Biochemist: Which surface of the target does this antibody Fv cover?

Structural biologist: A mostly helical face of large ribosomal subunit protein uL29 from the Patescibacteria group, where hydrophobic and small polar side chains lie among lysines, arginines and glutamates. Every structure and binding outcome we discuss is computed, not measured.

Biochemist: The target sequence is: MKGKISEFRAKSISELEREIQELRKDIAKLRLEVKVNPPKDSNMMMKKRKQLAILSTILGEKREIEKLKQNSKED

The starting Fv, numbered sequentially along each chain, is: VH: EVQLVQSGAEVKKPGASVKVSCKASGYTFTDFTMHWVRQAPGQGLEWIGGIFPIDGFIIYRRKFQGRVTMTADTSTSTVYMELSSLRSEDTAVYYCARGGLIPSAYWGQGTLVTVSS VL: DVQVTQSPSSLSASVGDRVTITCRSSQSFYDEDDSSTVSWYLHKPGKAPQLLIYEASKRASGVPDRFSGSGSGTDFTLTISSLQPEDFATYYCMQYLDPEYTFGQGTKVEIK

Trial 1 combines heavy-chain F52D and D55I with light-chain P99A. What do the original residues touch?

Structural biologist: Heavy-chain F52, in CDR-H2, rests against target L52, A53 and S56. Nearby, heavy-chain D55 forms salt bridges with target R31 and R49, while light-chain P99, in CDR-L3, has no consistent contact. The variant is inferior by the score to the parent, meaning the best design so far, and has no reliable pose. Losing an aromatic ring or a charge pair could be responsible, but this trial cannot separate the substitutions.

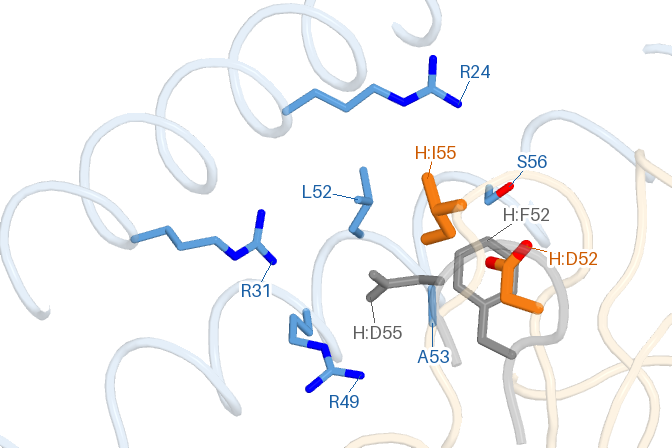
Heavy-chain F52D and D55I near target R24, R31, R49, L52, A53 and S56, with old side chains gray, new ones orange and target residues blue. Throughout, dashed lines are the polar contacts of just the one model drawn; the description keeps to bonds found in a majority of the models.

Biochemist: Trial 2 is heavy-chain F32Y. How does an added hydroxyl fare?

Structural biologist: This CDR-H1 phenylalanine lies against target T57, G60, E61 and E64. Tyrosine comes out behind in the prediction. The complex cannot be placed with confidence, so I can only infer that the site has little room for a longer, more polar side chain.

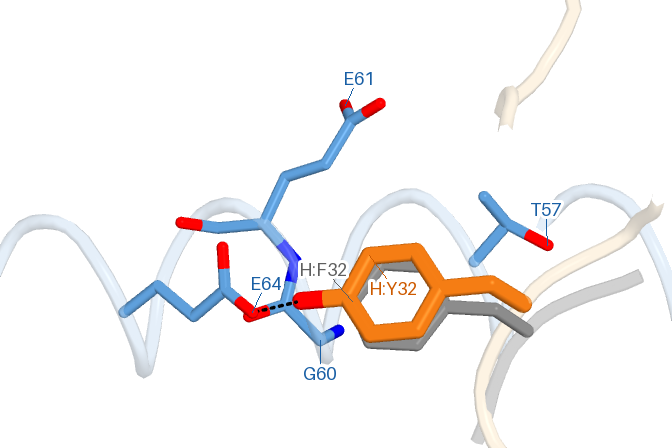
Heavy-chain F32Y beside target T57, G60, E61 and E64.

Biochemist: What about heavy-chain I54Y in trial 3?

Structural biologist: The isoleucine, in CDR-H2, only grazes target R24. The variant is predicted to bind much more tightly and becomes the parent. Tyrosine hydrogen-bonds to target R24 and packs against both R24 and L52, so it probably helps by bringing a ring and a polar tip to a surface beyond the isoleucine's reach.

Elsewhere, heavy-chain T33 gains contacts with target A53 and T57, and heavy-chain I59 with target K50. Heavy-chain F32, D55 and L101 lose their contacts with target E64, R31 and I54, respectively.

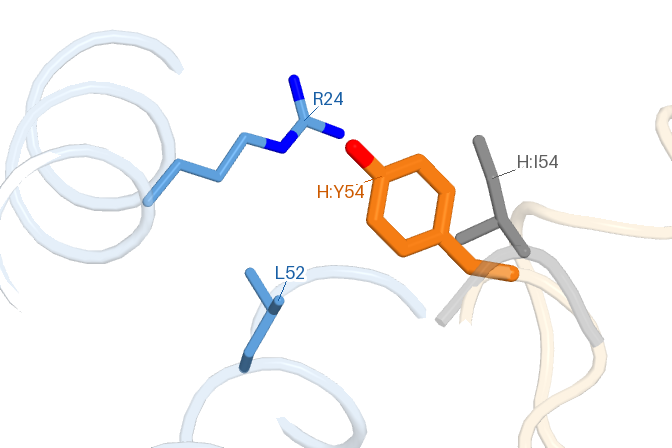
Heavy-chain I54Y with target R24 and L52.

Biochemist: Trial 4 moves to CDR-H3, with heavy-chain P103D.

Structural biologist: The proline has no steady partner on the target. Aspartate comes out ahead in the prediction and is carried forward alongside heavy-chain Y54. It packs against target R9 and forms a salt bridge with it, while heavy-chain I102 gains contact with target I5. The charge pair may help, although the aspartate also sits near the like charge of target E61. Freeing the loop from proline's backbone restraint could matter too.

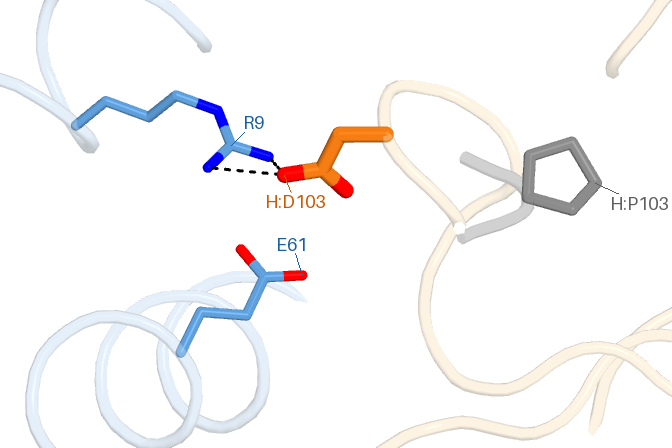
Heavy-chain P103D near target R9 and E61, with the old binder overlaid on the new pose.

Biochemist: And next door, heavy-chain S104G in trial 5?

Structural biologist: That serine makes no consistent target contact in the parent. Glycine is about level by the score, so serine stays. The glycine finds no partner either. Light-chain T37 picks up target I5 as heavy-chain I102 loses it, and heavy-chain D103 lets go of target R9. That suggests the salt bridge is dispensable.

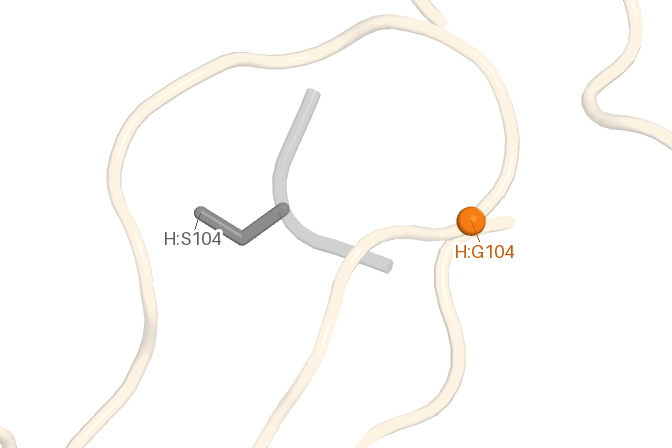
Heavy-chain S104G, with the old binder overlaid on the new pose and no target residue close enough to draw.

Biochemist: Trial 6 brings together heavy-chain D31K, light-chain D31N and light-chain Y96N.

Structural biologist: Heavy-chain D31, in CDR-H1, makes backbone hydrogen bonds with target S56 and T57. Light-chain D31, in CDR-L1, has no stable contact, and light-chain Y96, in CDR-L3, leans on target I5. This combination falls far behind in the prediction and yields no dependable pose. Removing negative charge near a basic target may hurt, as may losing the tyrosine ring, but no single substitution can be blamed.

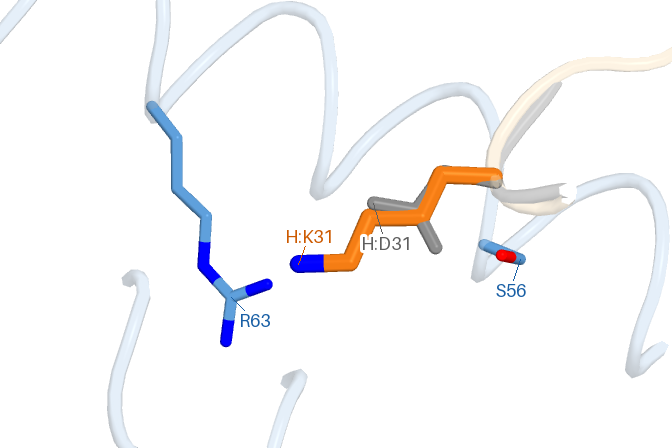
Heavy-chain D31K overlaid on the parent's pose, with target S56 and R63.

Biochemist: What does light-chain S35L do in trial 7?

Structural biologist: The serine, in CDR-L1, touches target K4. Predicted binding is essentially unchanged, and the parent stays. Leucine keeps that contact and also reaches target F8, so an extra hydrophobic contact does not necessarily improve a design.

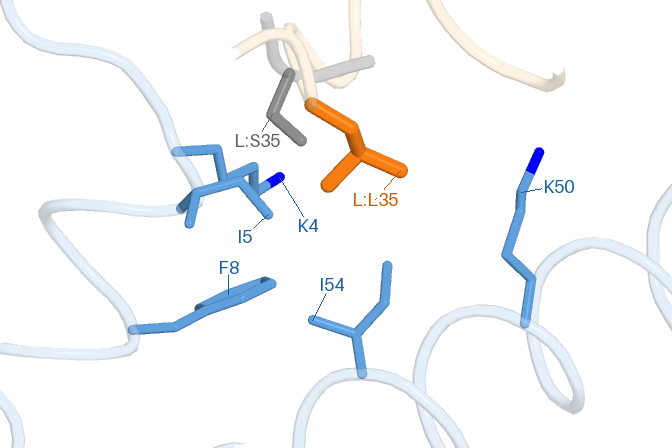
Light-chain S35L with target K4, I5, F8, K50 and I54.

Biochemist: Trial 8 takes heavy-chain F52D by itself.

Structural biologist: In the parent, the ring still covers target L52, A53 and S56. With aspartate, the Fv is predicted to bind much more weakly, and no trustworthy pose emerges. A short, charged side chain is probably a poor match for this largely nonpolar patch, where it would shed water without finding an opposite charge.

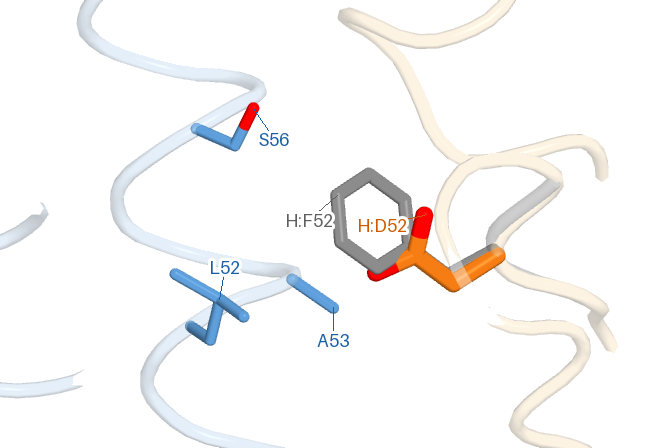
Heavy-chain F52D overlaid on the parent's pose, with target L52, A53 and S56.

Biochemist: Trial 9 makes three light-chain substitutions: S35Q, E55W and D98Y.

Structural biologist: Light-chain S35 touches target K4. Light-chain E55, in CDR-L2, hydrogen-bonds to target S6 and pairs with target R9, while light-chain D98, in CDR-L3, forms a salt bridge with target K50. The variant is far inferior by the score, and its placement is uncertain. Trading two charge pairs for bulky aromatics is a plausible cause, though the individual effects are unresolved.

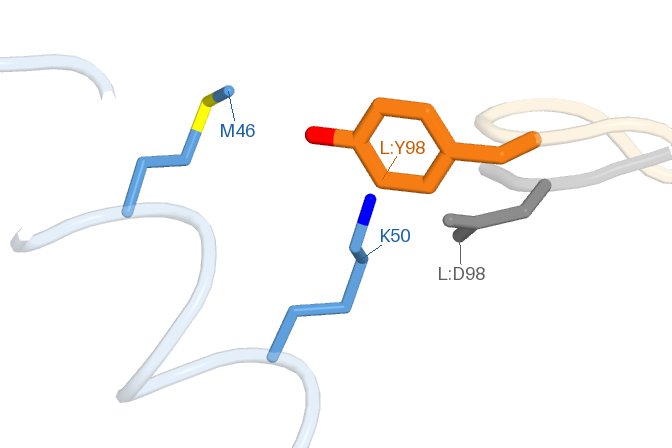
Light-chain D98Y overlaid on the parent's pose, with target M46 and K50.

Biochemist: How does heavy-chain D55I fare alone, in trial 10?

Structural biologist: The aspartate holds target R49 through a salt bridge and a backbone hydrogen bond. Isoleucine comes out far behind in the prediction. There is no reliable pose to inspect, but a branched hydrocarbon cannot supply the negative charge that this arginine appears to favor.

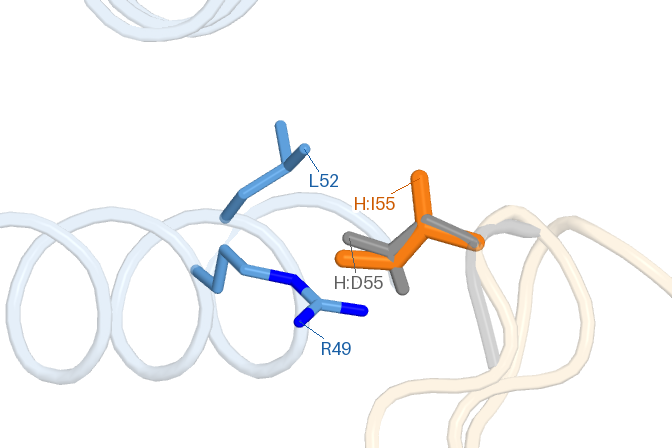
Heavy-chain D55I overlaid on the parent's pose, with target R49 and L52.

Biochemist: Trial 11 is heavy-chain R98H.

Structural biologist: This CDR-H3 arginine forms a salt bridge with target E64. The histidine variant is predicted to bind far more weakly. Histidine makes no steady target contact, presumably because it is too short, and too rarely charged, to maintain the pair.

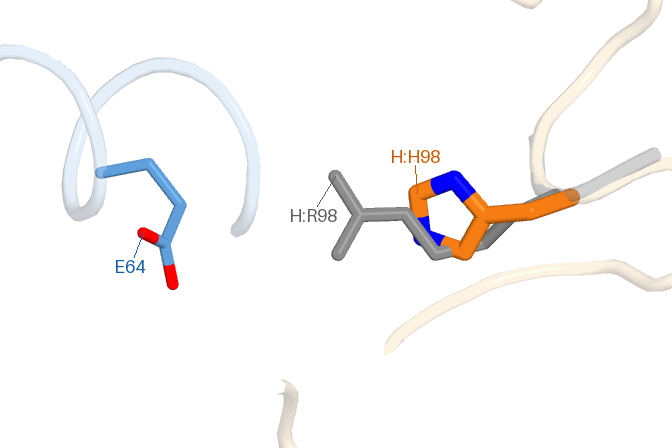
Heavy-chain R98H with target E64.

Biochemist: Trial 12 returns to CDR-H2 with heavy-chain F52M. What happens?

Structural biologist: The phenylalanine's partners are again target L52, A53 and S56. By the score, methionine is far inferior, and it leaves the binding geometry unsettled. Since both a charged and a flexible hydrophobic replacement do badly, I infer that the patch favors the ring's flat, rigid shape as well as its nonpolar character.

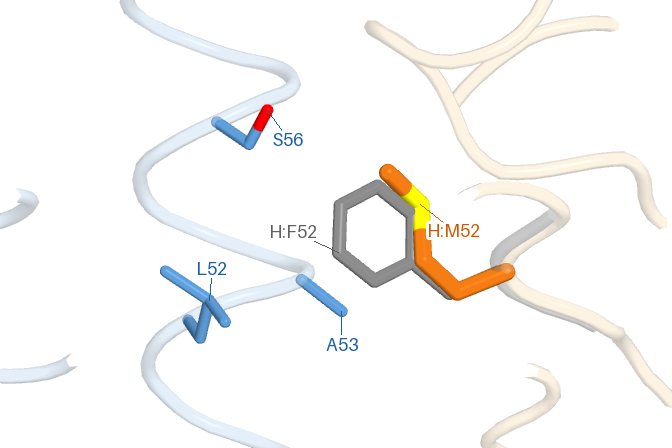
Heavy-chain F52M overlaid on the parent's pose, with target L52, A53 and S56.

Biochemist: And heavy-chain G56Y, in the same loop, for trial 13?

Structural biologist: Glycine just brushes target R49. The variant comes out roughly even in the prediction and is not kept. Tyrosine also only skims that arginine, so the position seems to tolerate bulk without putting it to use.

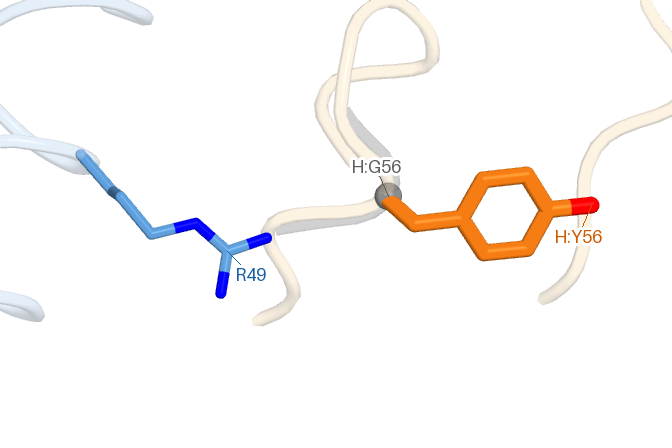
Heavy-chain G56Y beside target R49.

Biochemist: Trial 14 is heavy-chain F32W.

Structural biologist: In this parent, the phenylalanine sits against target T57, G60 and E61. Tryptophan puts the design far behind in the prediction, without a well-defined pose. Together with the tyrosine result, that suggests a close fit over the target's glycine, which suits phenylalanine but not larger aromatics.

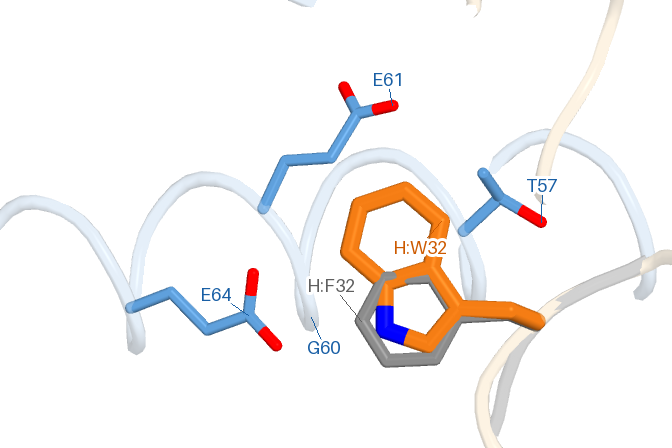
Heavy-chain F32W overlaid on the parent's pose, with target T57, G60, E61 and E64.

Biochemist: Trial 15 combines heavy-chain T33L and G99L with light-chain P99G.

Structural biologist: Heavy-chain T33, in CDR-H1, packs against target A53 and has both a backbone and a side-chain hydrogen bond with target T57. Heavy-chain G99, in CDR-H3, has only glancing contact with target T57, as light-chain P99 does with target K50. The combination is superior by the score and becomes the parent.

Heavy-chain L33 keeps the packing and the backbone bond but loses the other hydrogen bond, and the other two new residues still hardly meet the target. The pose shifts, however. Heavy-chain L101 now packs against target I54 and I58 and makes a backbone hydrogen bond with target R9. Heavy-chain I102 leaves target I5, and heavy-chain D103 leaves target R9. Better seating of CDR-H3 may explain the gain, but no one substitution can take the credit.

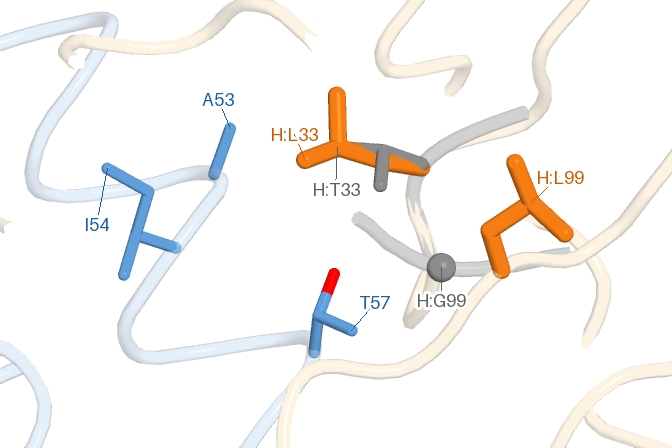
Heavy-chain T33L and G99L with target A53, I54 and T57.

Biochemist: Which design is best overall?

Structural biologist: The one from trial 15, which carries heavy-chain T33L, I54Y, G99L and P103D with light-chain P99G. Its interface is modelled with confidence, and it is predicted to bind much more tightly than the starting Fv.

Its sequence is: VH: EVQLVQSGAEVKKPGASVKVSCKASGYTFTDFLMHWVRQAPGQGLEWIGGIFPYDGFIIYRRKFQGRVTMTADTSTSTVYMELSSLRSEDTAVYYCARLGLIDSAYWGQGTLVTVSS VL: DVQVTQSPSSLSASVGDRVTITCRSSQSFYDEDDSSTVSWYLHKPGKAPQLLIYEASKRASGVPDRFSGSGSGTDFTLTISSLQPEDFATYYCMQYLDGEYTFGQGTKVEIK

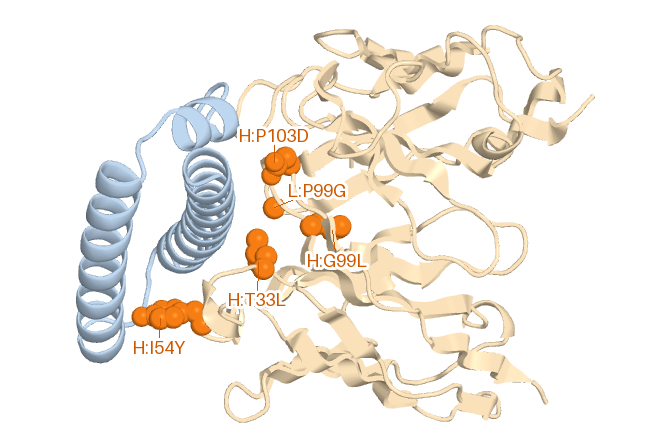
The whole final complex, with the target pale blue, the binder pale orange and side chains that differ from the start as orange spheres.

Biochemist: So what does this target want from a binder?

Structural biologist: The predictions favor well-fitted aromatics: heavy-chain F32 over target T57, G60 and E61, heavy-chain F52 on target L52, A53 and S56, and heavy-chain Y54 reaching target R24. They also favor complementary charges, most clearly heavy-chain D55 opposite target R49 and heavy-chain R98 opposite target E64.

Support is less direct for hydrophobic heavy-chain L101 on target I54 and I58, aromatic light-chain Y96 on target I5 and I54, and acidic light-chain D98 at target K50. Heavy-chain F57 covers target M46, R49 and K50 but is never varied. At heavy-chain position 103, aspartate is favored over proline, although its salt bridge does not persist.

Extra bulk at heavy-chain position 56 or light-chain position 35 brings no predicted benefit. Above all, the predictions argue against enlarging heavy-chain F32, giving up the ring of heavy-chain F52, or removing the charges that meet target R49 and E64.